# Substitutions in a nanobody against a Halobacillus 2'-5' RNA ligase family protein

A threonine sits midway along one helix of the target, a small side chain among leucines, a tyrosine and a methionine. The target is a 2'-5' RNA ligase family protein from Halobacillus, possibly a single domain of it, and the binder is a nanobody. All structures and effects on binding described here are a model's predictions, plausible but unmeasured.

Target sequence: MSRTVGVATLLSGEEKLEVLTYWNMFEIDFNSTGVQSFDSPNFGYQGGTCEDAASLKKDLEQLWAAHPSFEVNVDGFGYFEEPSPVVYLKIEKNERLAALHKDVHQLLEQHCENLFALYAPDQWVPHITLAMGDISPEDIQIFKKEYHNHAPAFTQKVDHLALVEFKKDGRVELL

Starting nanobody: QVQLQESGGGLVQPGGSLRLSCAASGTIRPYNGLGWYRQAPGKERELVASILGDGSTDYAESVEGRFTISRDNVKNTLYLQMNSLKPEDTAMYYCRDFLTRSWGQGTQVTVSS

This is the structural model for those sequences.
Amino acid sequence: MSRTVGVATLLSGEEKLEVLTYWNMFEIDFNSTGVQSFDSPNFGYQGGTCEDAASLKKDLEQLWAAHPSFEVNVDGFGYFEEPSPVVYLKIEKNERLAALHKDVHQLLEQHCENLFALYAPDQWVPHITLAMGDISPEDIQIFKKEYHNHAPAFTQKVDHLALVEFKKDGRVELL
Amino acid sequence: QVQLQESGGGLVQPGGSLRLSCAASGTIRPYNGLGWYRQAPGKERELVASILGDGSTDYAESVEGRFTISRDNVKNTLYLQMNSLKPEDTAMYYCRDFLTRSWGQGTQVTVSS
Repeated sequence: MSRTVGVATLLSGEEKLEVLTYWNMFEIDFNSTGVQSFDSPNFGYQGGTCEDAASLKKDLEQLWAAHPSFEVNVDGFGYFEEPSPVVYLKIEKNERLAALHKDVHQLLEQHCENLFALYAPDQWVPHITLAMGDISPEDIQIFKKEYHNHAPAFTQKVDHLALVEFKKDGRVELL
Repeated sequence: QVQLQESGGGLVQPGGSLRLSCAASGTIRPYNGLGWYRQAPGKERELVASILGDGSTDYAESVEGRFTISRDNVKNTLYLQMNSLKPEDTAMYYCRDFLTRSWGQGTQVTVSS
């Protein structure tokens, strides 16, 4: 049974609350709720179409057991324009994060087809999404002007991997 | 820029109640995530309760069912209603605005038999 899945780290604690505050601000000020298709703030490593998600989940748990926990720096806003507008928080790609991402990518190549092209090792920009799906380039310019004095920064712990499913109705569910 | 000031702390017997207030100068908008923290002697500061723009609330396990976070956007005030107080609730209590990362000065709560 073919499923579209993704691998992510979920935020917790104060860092999660800060990101949720931005999610709520985008809903109120920009009528943008596309990011809320996810249950909670996160950053993703890769995804694709998978026939056996249970087997993938088991191998993902073994992969994580081989990686010690580490931290990454999150610093400032970033913006994607293509293929569609996104506002995000930048994650600094350190050696540990790059190594984990490469291992996750390789595992998904073994289990999945149609991997997300922008998450391939040579394309990947690690990030925490604040708005997507229903925000315009014009809205992004307004956000930039209003928030030019904001410089969110924190240290984010990477202490797990989660497997999610992208449902056809647009919801993203934890598996 | 937001300045936060807590009040309502004091000395209370076990089983008693207190209501903390956090007044804001400047703009607190409905979508700001707000929280109450506490720091007991010799311990790290911990999140006690939070309230988000959508009205959702969350509580530390140690206070769930006893404490209630709320806010009044007209008065720009965050509240913490503390019921069934215990000696282990003794701490300095702080409010925080997660968007601006502002802290208040703190208000002391002492629960003593």

Residues are numbered sequentially along each chain, not by an antibody scheme. Each step is compared with the parent sequence, the best design up to that point. The starting nanobody has no reliably modelled position on the target.

## Step 1: G33I

The predicted grip of the G33I variant on the target loosens. The substitution puts a branched side chain on a CDR1 position that had none. Neither version docks convincingly, so no contact explains the loss, and G33 stays.

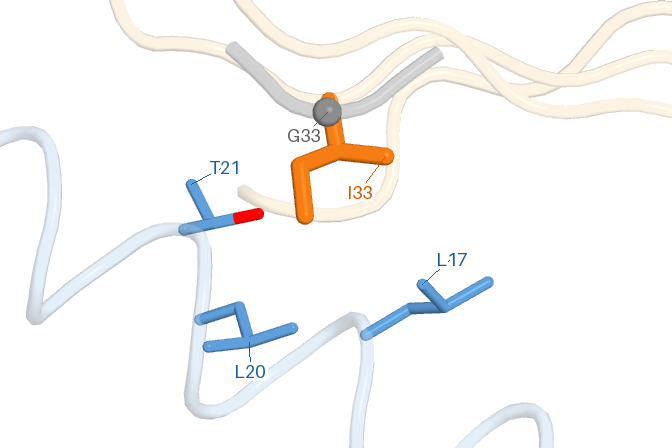
G33I beside target L17, L20 and T21, with the old side chain in gray, the new one in orange and target residues in blue. Here and below, any dashes link polar atoms that lie close in one sampled model; the discussion ignores those that don't recur across predictions.

## Step 2: R29S

When introduced into CDR1, R29S is predicted to impair binding. A long, positive side chain becomes short and neutral, but with both placements uncertain, the loss cannot be traced to a target partner. The parent keeps R29.

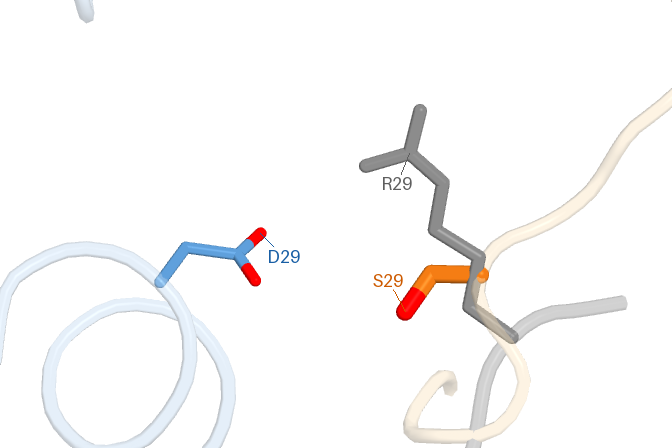
R29S with target D29.

## Step 3: G53K

Under G53K, the computed affinity moves downward. Lysine adds bulk and charge to CDR2 and restricts the backbone more than glycine does. The complex remains too uncertain to show which matters, and the substitution is dropped.

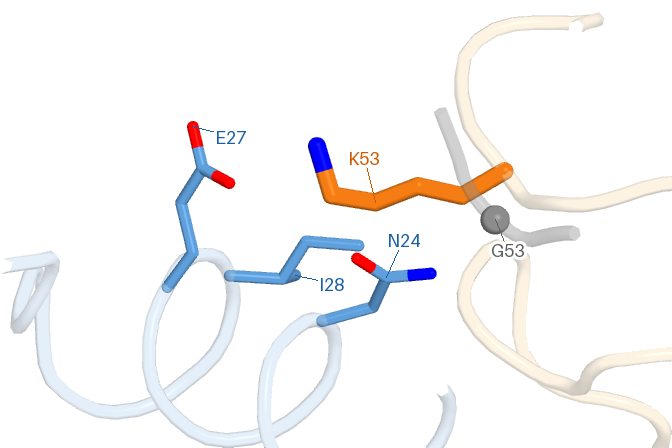
G53K with target N24, E27 and I28.

## Step 4: S50K

The S50K variant is expected to hold the target less firmly. This CDR2 substitution also trades a small residue for a long, charged one, and again yields no dependable pose to interpret. S50 remains.

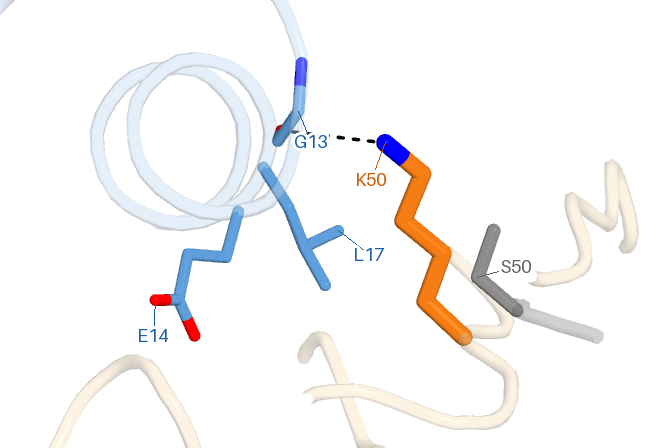
S50K with target G13, E14 and L17.

## Step 5: Y31F

Introducing Y31F into CDR1 improves predicted binding. The nanobody now settles into a defined pose, with F31 against target N24, M25, I28 and D29. Only a hydroxyl is removed, so a fully nonpolar ring may sit more easily beside the methionine and isoleucine, although there are no earlier contacts for comparison. This variant becomes the parent sequence.

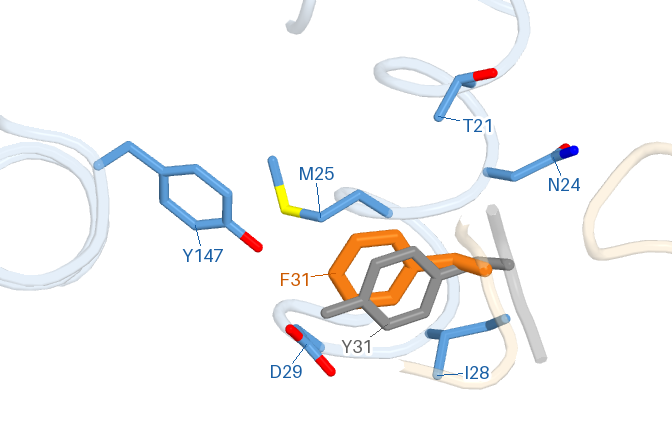
Y31F with target T21, N24, M25, I28, D29 and Y147.

## Step 6: I28F

Under I28F in the binder's CDR1, the modelled affinity stays about level. Neither side chain makes lasting contact with the target, so the ring has no evident surface to cover. Elsewhere, binder L99 loses contact with target Y147. The parent sequence is unchanged.

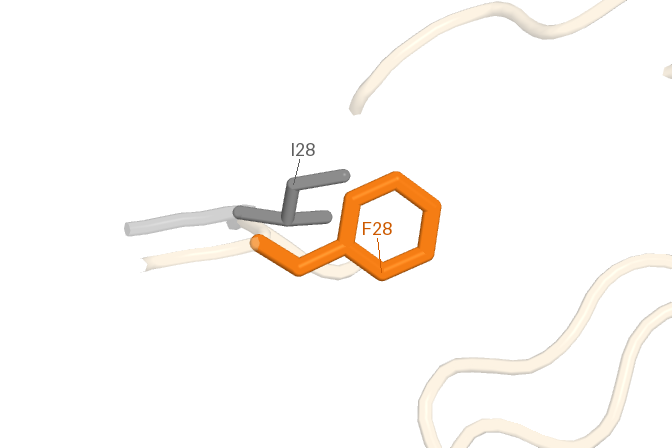
I28F in the binder, with no target residue near enough to be drawn.

## Step 7: L52A

The predicted grip of the L52A variant loosens sharply. In the parent, this CDR2 leucine lies against target L17 and L20, whereas the alanine variant has no reliable pose. A methyl group is presumably too short to cover the two leucines, which suggests that this hydrophobic contact anchors the binder. L52 is retained.

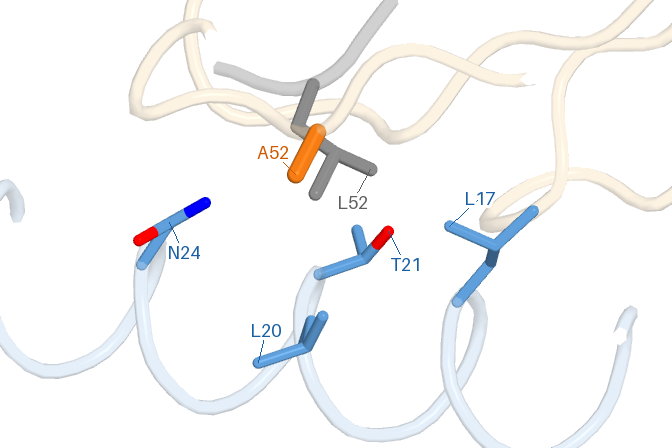
L52A with target L17, L20, T21 and N24.

## Step 8: G33A

Placed in CDR1, G33A impairs modelled binding. The backbone of G33 hydrogen-bonds to target T21 in the parent, and with alanine the pose becomes uncertain. Since isoleucine also fares poorly here, the close approach may leave no room for a side chain, or may need a backbone shape that favors glycine. G33 stays.

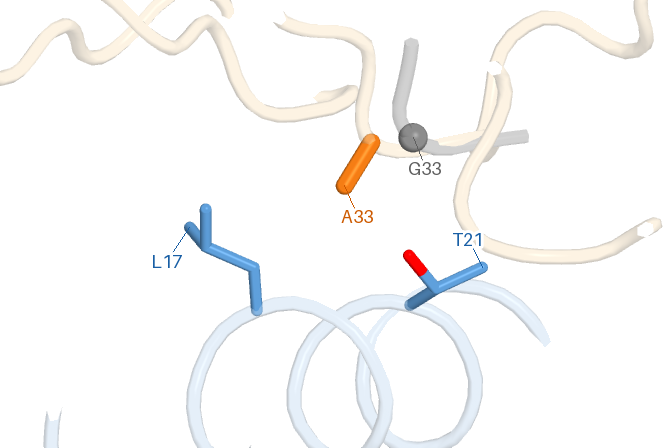
G33A with target L17 and T21.

## Step 9: L99K

Under L99K, the expected affinity falls steeply. L99, in CDR3, rests against target T21, Y22 and Y147, and the lysine variant no longer docks with any certainty. Burying a charge among these uncharged, largely aromatic neighbors is probably costly. The substitution is discarded.

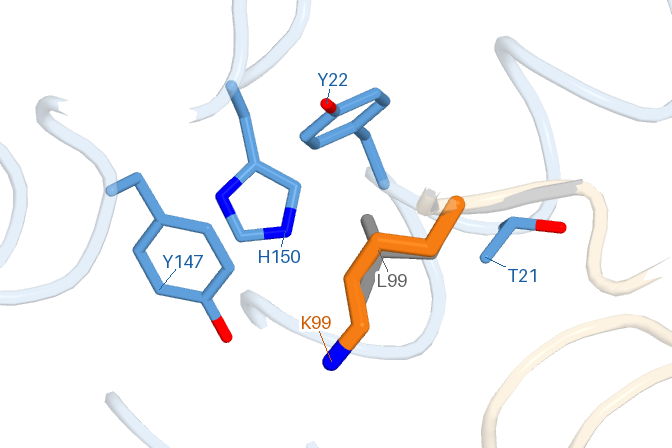
L99K laid onto the parent's pose, with target T21, Y22, Y147 and H150.

## Step 10: N32I

The computed grip of the N32I variant tightens greatly. N32, in CDR1, only grazes target T21, while isoleucine fits against T21, N24, M25 and I28. CDR3 also gains contacts, binder F98 with target T21 and binder L99 with target M25. A branched hydrocarbon seems to fill this partly nonpolar stretch of helix better than an amide, seating both loops. N32I is carried forward.

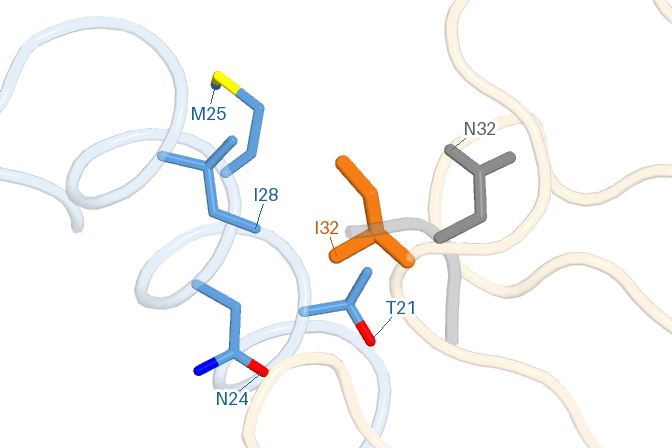
N32I with target T21, N24, M25 and I28.

## Step 11: L99I

When introduced into CDR3, L99I has little effect on predicted binding. Both isomers contact target T21, Y22, M25 and Y147. A backbone hydrogen bond to Y22 disappears, as does the contact of binder S50 with target L17, at no clear cost. The position appears to accept either aliphatic shape, and the parent keeps leucine.

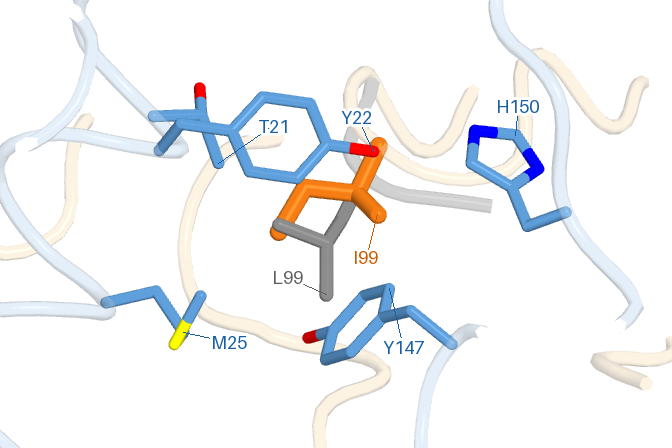
L99I with target T21, Y22, M25, Y147 and H150.

## Step 12: L52S and F98W

Under L52S in CDR2 together with F98W in CDR3, the modelled affinity drops far below the parent's. L52 covers target L17 and L20, and F98 covers L17 and T21, but the double variant has no trustworthy pose. The result with L52A suggests that a small, polar serine could be enough to cause this. The larger tryptophan may also crowd the helix, though its effect is not isolated. Neither is kept.

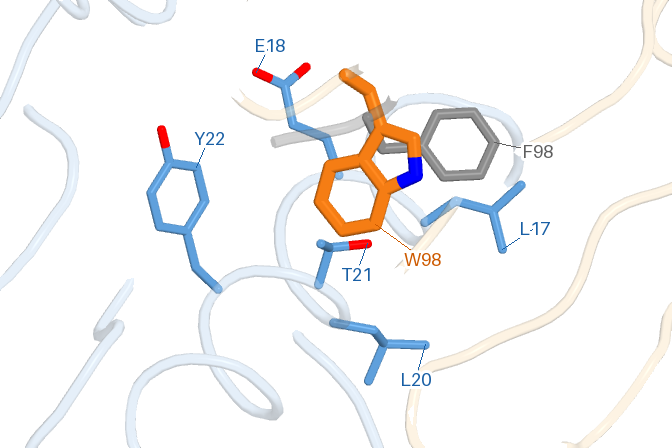
F98W, from the double variant laid onto the parent's pose, with target L17, E18, L20, T21 and Y22.

## Step 13: I32M

The I32M variant is predicted to grip the target far more loosely. Where isoleucine contacts target T21, N24, M25 and I28, methionine merely brushes T21. The CDR3 contacts gained with N32I vanish, along with a hydrogen bond from the backbone of binder G53 to target N24. Both methionine and asparagine fall short here, so this CDR1 position probably needs isoleucine's compact, beta-branched shape as well as its hydrophobicity. I32 stays.

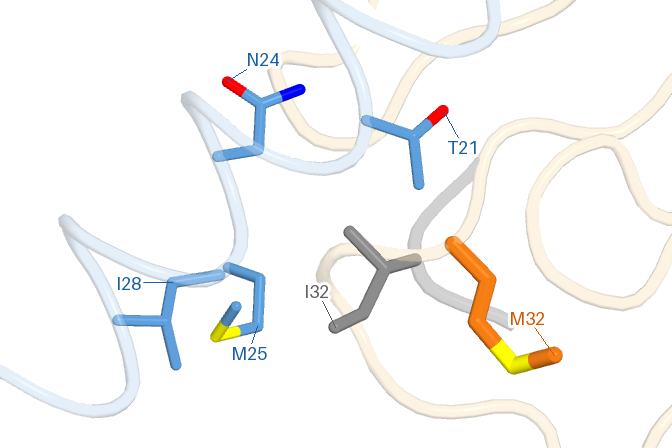
I32M with target T21, N24, M25 and I28.

## Step 14: I28F

Introduced into the current parent, I28F improves computed binding. Binder I28 now reaches target Y147 and H150, and phenylalanine keeps both partners, plausibly offering their rings a broader surface. The gain comes despite lost contacts between binder S50 and target L17, and between binder F98 and target T21.

The same substitution is neutral in step 6, where the position has no steady partner. The two parents differ only by N32I, which apparently brings this part of CDR1 within reach of the target. F28 joins the parent sequence.

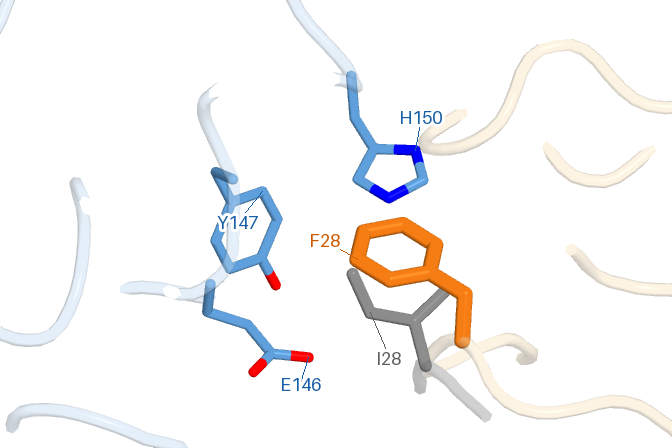
I28F with target E146, Y147 and H150.

## Step 15: R29Q and L52F

Under R29Q in CDR1 and L52F in CDR2, the predicted affinity hardly moves. Glutamine gives up the salt bridge from binder R29 to target D29, and F52 lies on target L20 and T21 instead of L17 and L20. Binder D54 gains packing and a backbone hydrogen bond with target N24 but approaches the like-charged E27, while binder L99 loses target M25. These changes may offset one another, and position 52 seems to tolerate another large hydrophobic residue. The pair is not adopted.

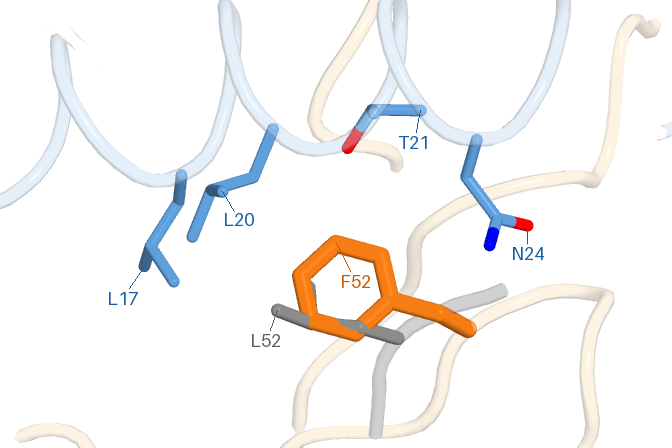
L52F, from the double variant, with target L17, L20, T21 and N24.

## Step 16: R96K and L99I

With R96K and L99I, both in CDR3, the expected grip on the target tightens. K96 preserves the salt bridge to target E14, without arginine's additional packing against it. I99 keeps target T21, Y22, M25 and Y147, and binder F98 regains target T21. L99I alone is neutral in an earlier parent, which hints at a role for the slimmer lysine, but R96K is never tested alone and the credit belongs to the pair. Both are carried forward.

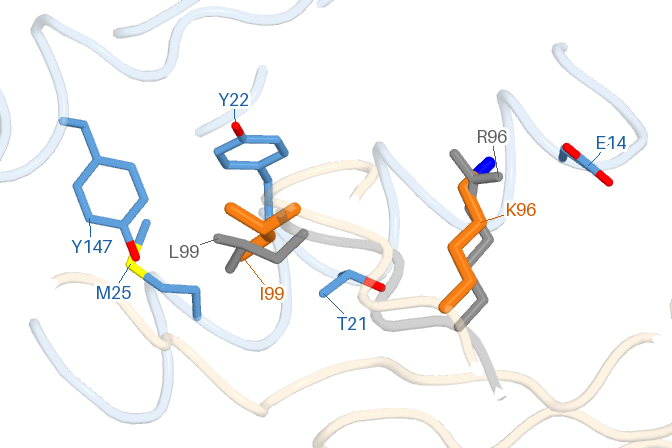
R96K and L99I with target E14, T21, Y22, M25 and Y147.

## Step 17: L52R and F98L

When introduced together, L52R in CDR2 and F98L in CDR3 severely impair predicted binding. Their partners are unchanged: target L17 and L20 for R52, and L17 and T21 for L98. Binder R29 gains a salt bridge to target D29, framework L47 reaches target L17, and the backbone of binder D54 bonds to target N24. However, binder I99 loses target M25, and binder R101 loses its packing on target E18.

These contacts do not readily explain so large a drop. A charge beside the target's leucines, a smaller side chain at 98, or both may be responsible. The parent is retained.

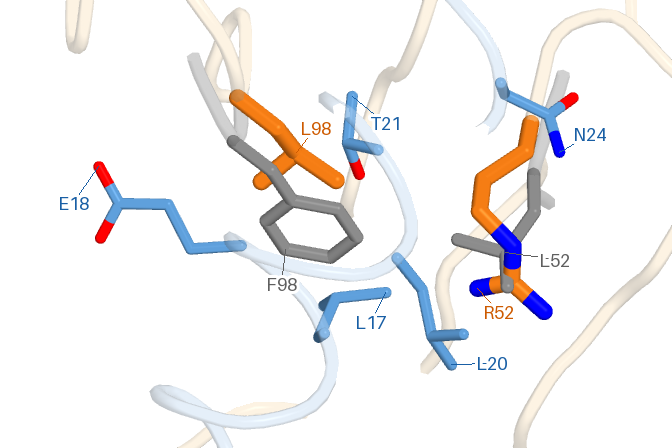
L52R and F98L with target L17, E18, L20, T21 and N24.

## The resulting design

The best design comes from step 16 and carries I28F, Y31F, N32I, R96K and L99I. It is predicted to bind far better than the starting nanobody, through a confidently modelled interface.

Final nanobody: QVQLQESGGGLVQPGGSLRLSCAASGTFRPFIGLGWYRQAPGKERELVASILGDGSTDYAESVEGRFTISRDNVKNTLYLQMNSLKPEDTAMYYCKDFITRSWGQGTQVTVSS

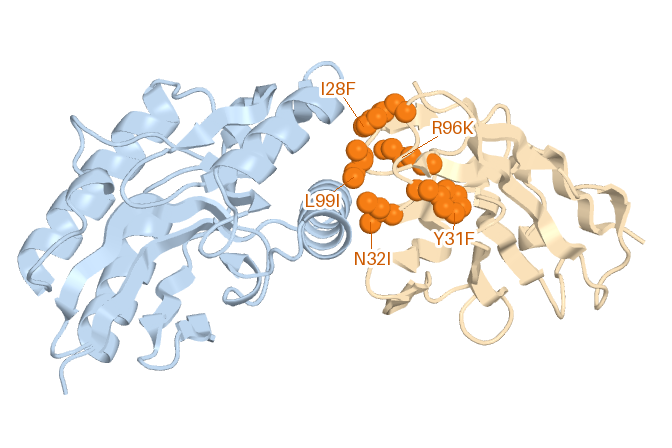
The final complex, with the target in pale blue, the binder in pale orange and the side chains that differ from the start as orange spheres.

## What the predictions favor

The predictions favor hydrophobic coverage of the target helix around T21. Binder position 32 is best served by isoleucine, against target T21, N24 and M25. Position 52 suits a large nonpolar residue over target L17 and L20, and F98 covers L17 and T21, although it is never varied alone. Position 99 takes leucine or isoleucine against target T21, Y22, M25 and Y147. With I32 present, phenylalanine is favored at 28, against target E146, Y147 and H150. Phenylalanine also outperforms tyrosine at 31, though it is not among the final contacts.

Polar interactions border this core. Binder K96 forms a salt bridge with target E14, to which framework Y37 hydrogen-bonds. Binder R101 pairs with target E18, lies against P152 and bonds to the backbone of A153, while the backbone of binder G53 bonds to target N24. Positive side chains thus suit the two glutamates, although neither charge is removed to test this.

The modelled outcomes argue against replacing G33, shrinking L52, putting methionine or asparagine at 32, or placing a charge at 99 and possibly at 52. R29S, S50K and G53K are also disfavored, but only in a background with no reliable pose.